# Side-chain replacements in a minibinder against Protein S100-G-like

The target was Protein S100-G-like from Acipenseroidei.

Target sequence: MSGLQPLEKNLLEIIALFNRYAKKEGHTKTLSKREASELISKELPNFMGKCDPKNVPDLDGDGEMTFEEFTVMILTVANAFNEMINSY

Starting minibinder: QSDEAVDAFVDSFFRLVDPAQGRRHPSRRSRRFRRDAKRELREALRSGDPLEGAMRFAGFLLPGLIDLLAQ

All structures and binding changes described here were predicted by computer, and none was measured.

## Helix 3 and the interface periphery

The first candidate, F60R+L61E+L62T, was predicted to bind far more weakly than the starting design. In helix 3, F60 had rested against target N55, L61 against target V77, and L62 among target I40, L44, F47, M48, M73 and V77. The candidate could not be placed reliably on the target. Polar and charged groups probably suited this oily surface poorly, although no single replacement could be blamed.

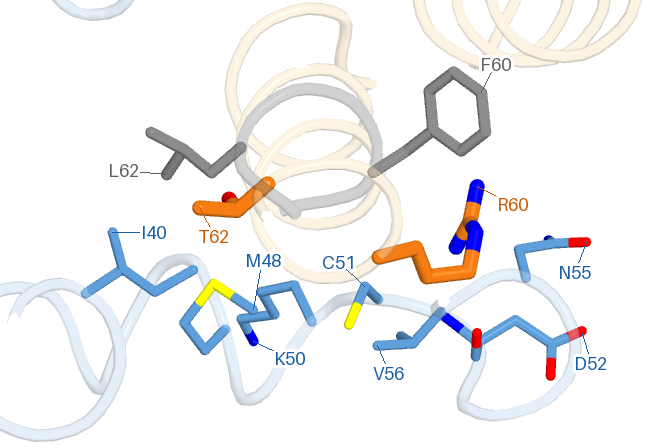
L62T and F60R, overlaid on the earlier pose near target I40, M48 and N55, with old side chains gray, new ones orange and target residues blue. In every panel, a dashed line is a polar contact in that particular model; some don't hold up in repeat predictions, and the text doesn't count them.

S30V, in helix 2, was predicted to be neutral. Neither serine nor valine made lasting contact with the target, so the starting design remained the current lead.

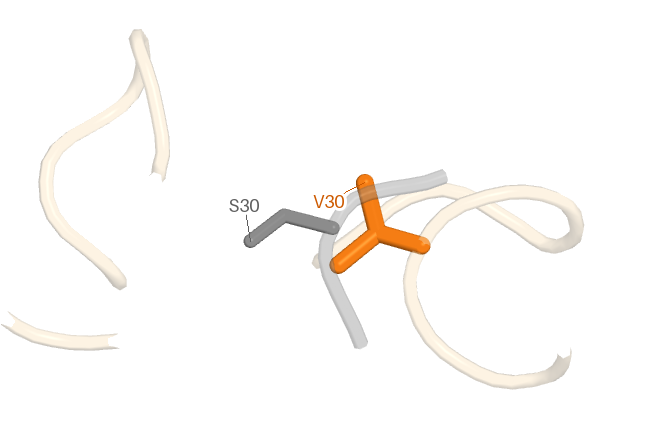
S30V, with no target residue near enough to draw.

With R56H+A58W+P63I, computed binding went down sharply. Binder position 56 stayed at the margin, while W58 reached beyond target F47 to V77, F81 and M84. I63 kept target M48 and V56 and added P53, but lost I40 and P57. Binder M55 also left target K50 and F81, suggesting that the extra bulk displaced neighboring side chains.

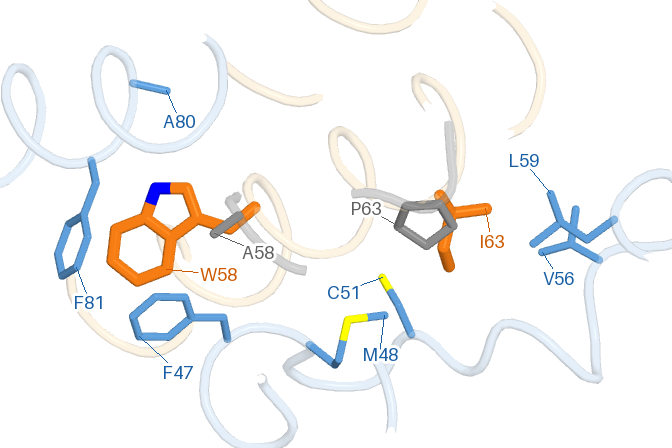
P63I and A58W beside target F47, M48, V56 and F81.

D67W was predicted to leave binding about the same and was not kept. The aspartate in helix 3 had formed a salt bridge with target K33 and touched P57 and L59, whereas tryptophan retained only P57. The bridge seemed dispensable, perhaps because water already screened those charges.

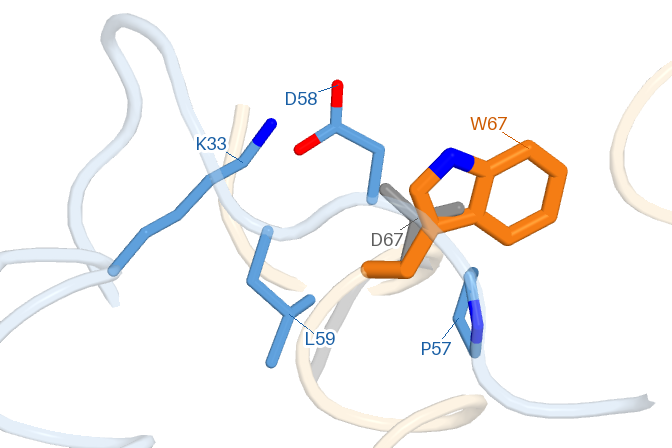
D67W near target K33, P57 and L59.

## Contacts from the three helices

V17I+G59A was predicted to stabilize the complex and became the current lead. In helix 1, isoleucine only grazed target V72 and T76, as valine had. In helix 3, A59 settled against target K50 and C51, where glycine had made scant contact. Alanine adds a methyl group and favors helices, a plausible explanation, though neither replacement was tested alone.

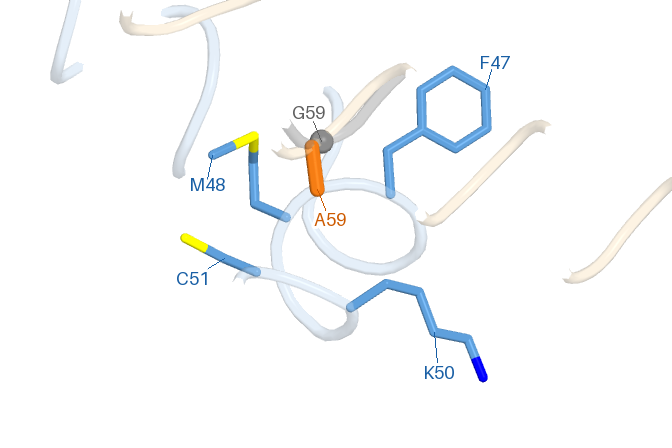
G59A beside target F47, M48, K50 and C51.

F9I+L16V+L62Q was predicted to be strongly deleterious. In helix 1, F9 had covered target N79, A80 and E83, while L16 merely brushed target V72. No dependable binding arrangement emerged. As in the first candidate, a polar side chain had replaced binder L62, and burying it without hydrogen-bond partners may have been costly. The smaller helix 1 residues could also have contributed.

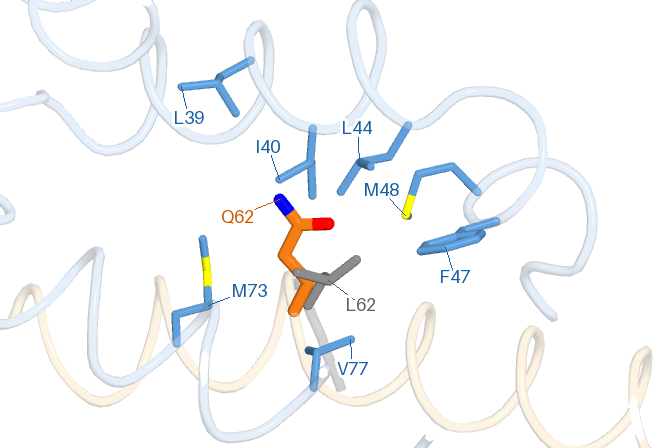
L62Q, overlaid on the earlier pose, among target I40, L44, M48, M73 and V77.

Computed binding hardly moved with L45R, and the current lead stood. The helix 2 leucine had leaned on target M84, while arginine only skimmed M84 and S87. This position probably lay near enough to solvent to tolerate a charge.

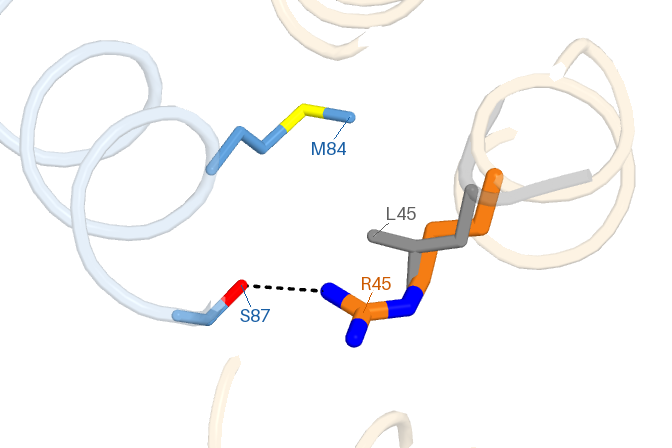
L45R near target M84 and S87.

## Helix 3 along target M73 and V77

A58I+L69Y was predicted to destabilize the complex greatly. I58 added target V77 to the alanine's contacts with F47 and F81, and Y69 added target V72 to the leucine's contacts with M65, E69 and M73. Meanwhile binder M55, L61 and L62 each lost a partner, so local gains may have disturbed the wider fit.

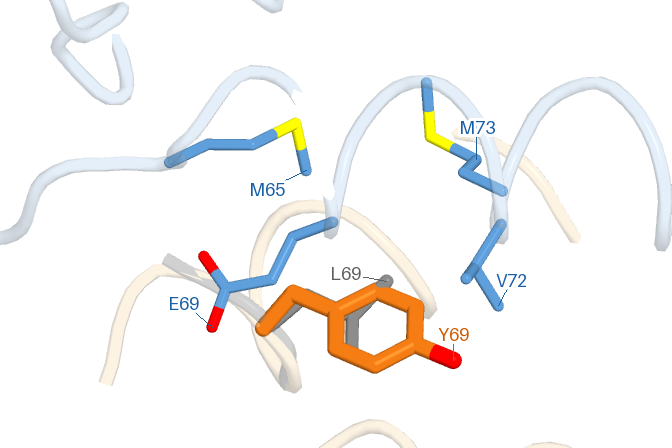
L69Y beside target M65, E69, V72 and M73.

L69Y alone was also predicted to bind far worse. Tyrosine exchanged target M73 for V72, and the backbone hydrogen bond between binder Q71 and target E64 disappeared. The ring was perhaps too bulky for this end of helix 3. It was sufficient for a large predicted loss, leaving the effect of A58I unresolved.

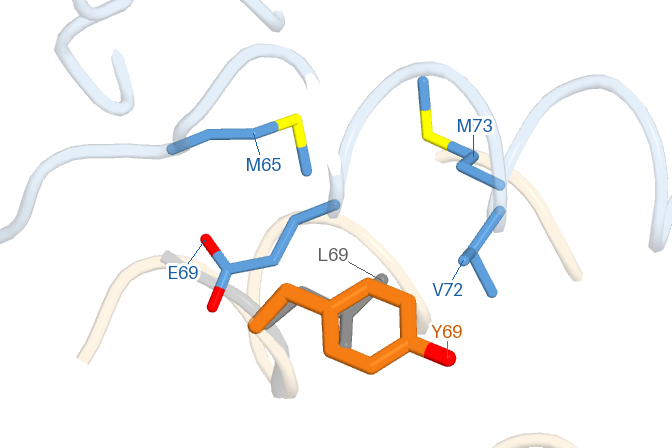
L69Y on its own, with target M65, E69, V72 and M73.

A44V+P63V+L65I was predicted to bind more tightly and became the current lead. Position 44, in helix 2, still only grazed target M84, and I65 kept the leucine's contacts with target M73 and T76. V63 retained target P57 but traded I40 and M48 for V56 and L59, while binder A59 picked up M48. Removing proline restores a backbone amide hydrogen and may have let helix 3 settle better, but the credit belonged to the set.

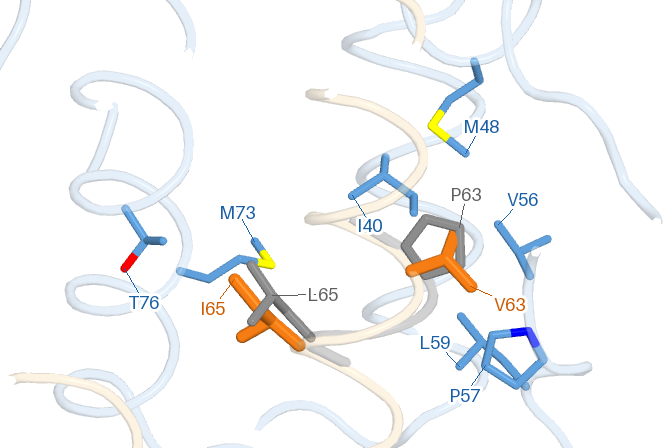
P63V and L65I near target V56, P57, L59, M73 and T76.

## Helix 1 at target T76 and A80

F13W+A54L was predicted to bind worse. W13 kept target T76 and A80, added N79 and formed a hydrogen bond to E83. In helix 3, L54 touched target F81 and M84, as alanine had. However, binder F9 lost target A80, and binder L51 and M55 lost target F81. Crowding by either larger residue may have outweighed the new bond.

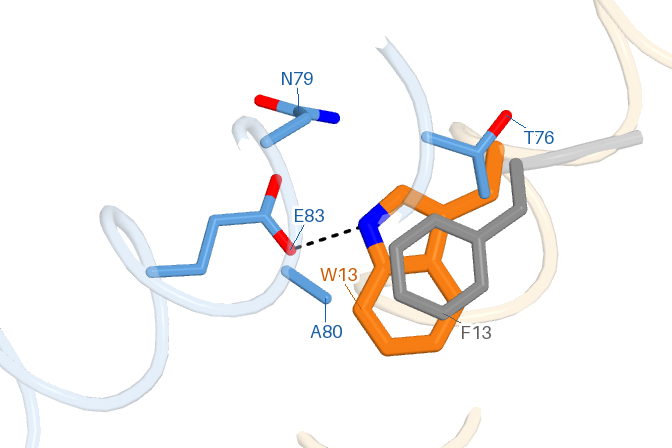
F13W beside target T76, N79, A80 and E83.

F13L was predicted to be beneficial and joined the current lead. Leucine held target T76 and A80 and added N79, while binder L16 and I17 both closed onto target T76. A smaller, flexible side chain apparently let helix 1 fit more snugly than the ring had.

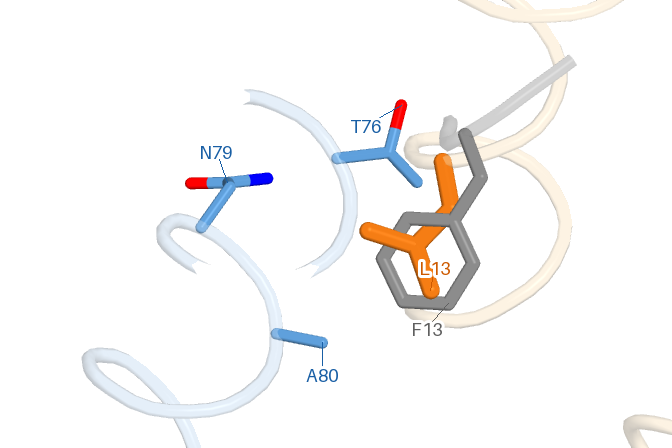
F13L beside target T76, N79 and A80.

## The length of helix 3 and its neighbors

Computed binding fell steeply with M55G+A58V+Q71E. Binder M55 had spanned target F47, K50 and F81, a surface that glycine left almost bare. V58 added target V77 and F81 to F47. At the binder's tail, E71 kept the backbone bond to target E64 but brought a negative charge close to target E69. Lost packing, crowding and repulsion were all possible causes.

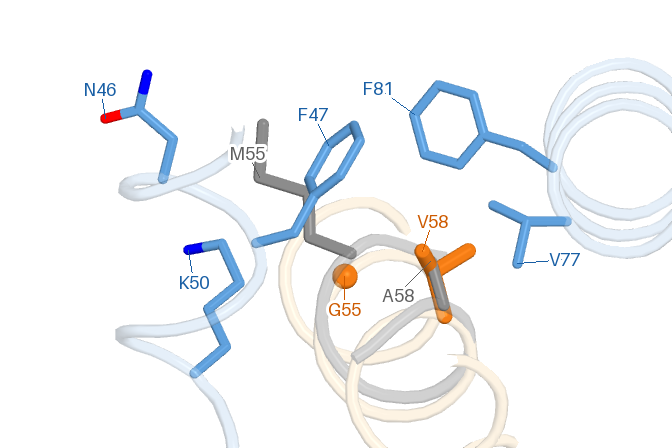
M55G and A58V near target F47, K50, V77 and F81.

E40F+V63S+L69I was predicted to bind much more weakly. In helix 2, phenylalanine gave up the glutamate's hydrogen bond to target N55 and found no stable partner. S63 bonded to that residue's backbone and kept target P57, but lost V56 and L59. Binder position 69 shifted from target E69 to M65, and binder E52 lost its salt bridge to target K50. The new polar contact apparently did not offset these changes.

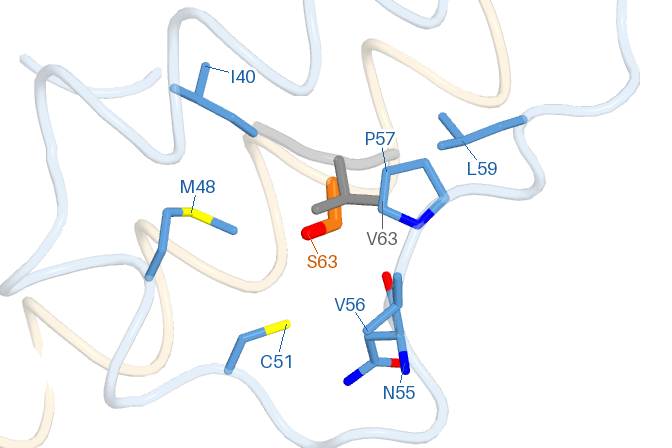
V63S near target N55, V56, P57 and L59.

L13I+P50S+I65F was predicted to destabilize the complex. I13 kept only target A80, and binder L16 lost target T76, suggesting that branching near the backbone fitted less well than leucine's shape. S50, at the start of helix 3, touched target Y88 as proline had. F65 added target V77 to M73 and T76, but binder L62 lost target L44, so the ring may have shared the blame.

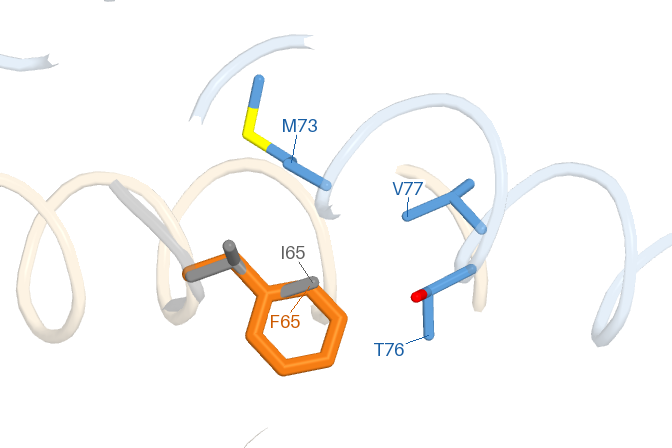
I65F beside target M73, T76 and V77.

L62F was predicted to be neutral and was not adopted. Phenylalanine kept target I40, L44, M73 and V77 and added F47. This pocket seemed to accept either large hydrophobic side chain without rewarding the extra size.

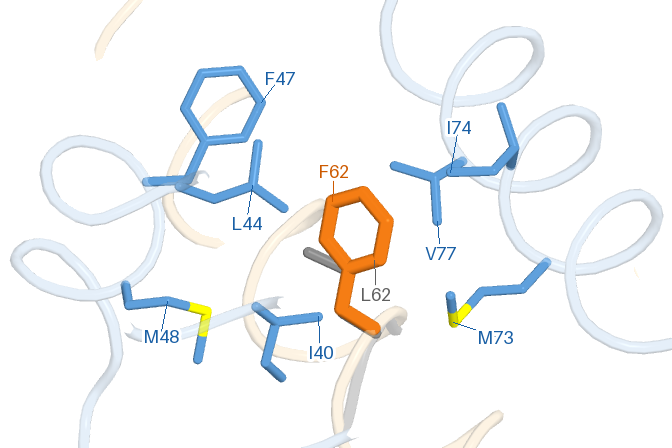
L62F among target I40, L44, F47, M73 and V77.

## The interface as a whole

The best design carried F13L+V17I+A44V+G59A+P63V+L65I. It was predicted to bind far better than the starting minibinder, with a confidently modelled interface.

Final sequence: QSDEAVDAFVDSLFRLIDPAQGRRHPSRRSRRFRRDAKRELREVLRSGDPLEGAMRFAAFLLVGIIDLLAQ

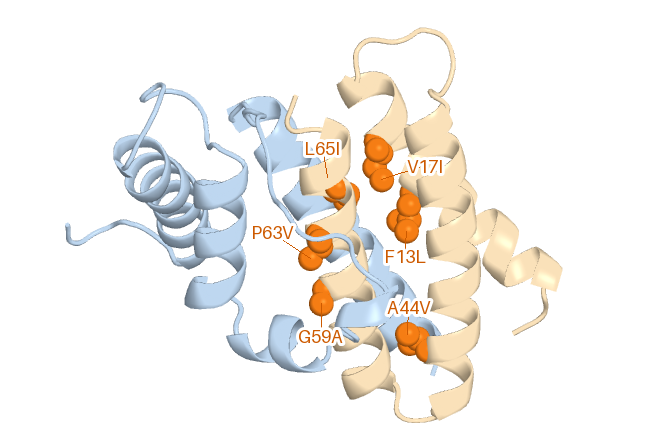
The final complex, with the target pale blue, the binder pale orange and the replaced side chains as orange spheres.

The predictions favored a closely fitting, mostly hydrophobic face on helix 3. Binder position 62 suited leucine or phenylalanine in the pocket formed by target I40, L44, M73 and V77. Around it, the best design placed M55 across target F47 and F81, A59 at target M48 and C51, V63 at target V56, P57 and L59, and I65 at target M73 and T76. Binder I66, never varied, also made extensive hydrophobic contact. In helix 1, the clearest preference was leucine over phenylalanine at position 13, against target T76, N79 and A80.

The predictions argued most directly against tyrosine at binder position 69. Polar residues at 62 or 63, glycine at 55 and anything larger than alanine at 54 or 58 also looked risky, although each appeared only alongside other replacements. Binder positions 30, 45 and 67 tolerated the changes tried. Overall, computed binding favored modest side chains that let their neighbors pack over bulky ones that added contacts of their own.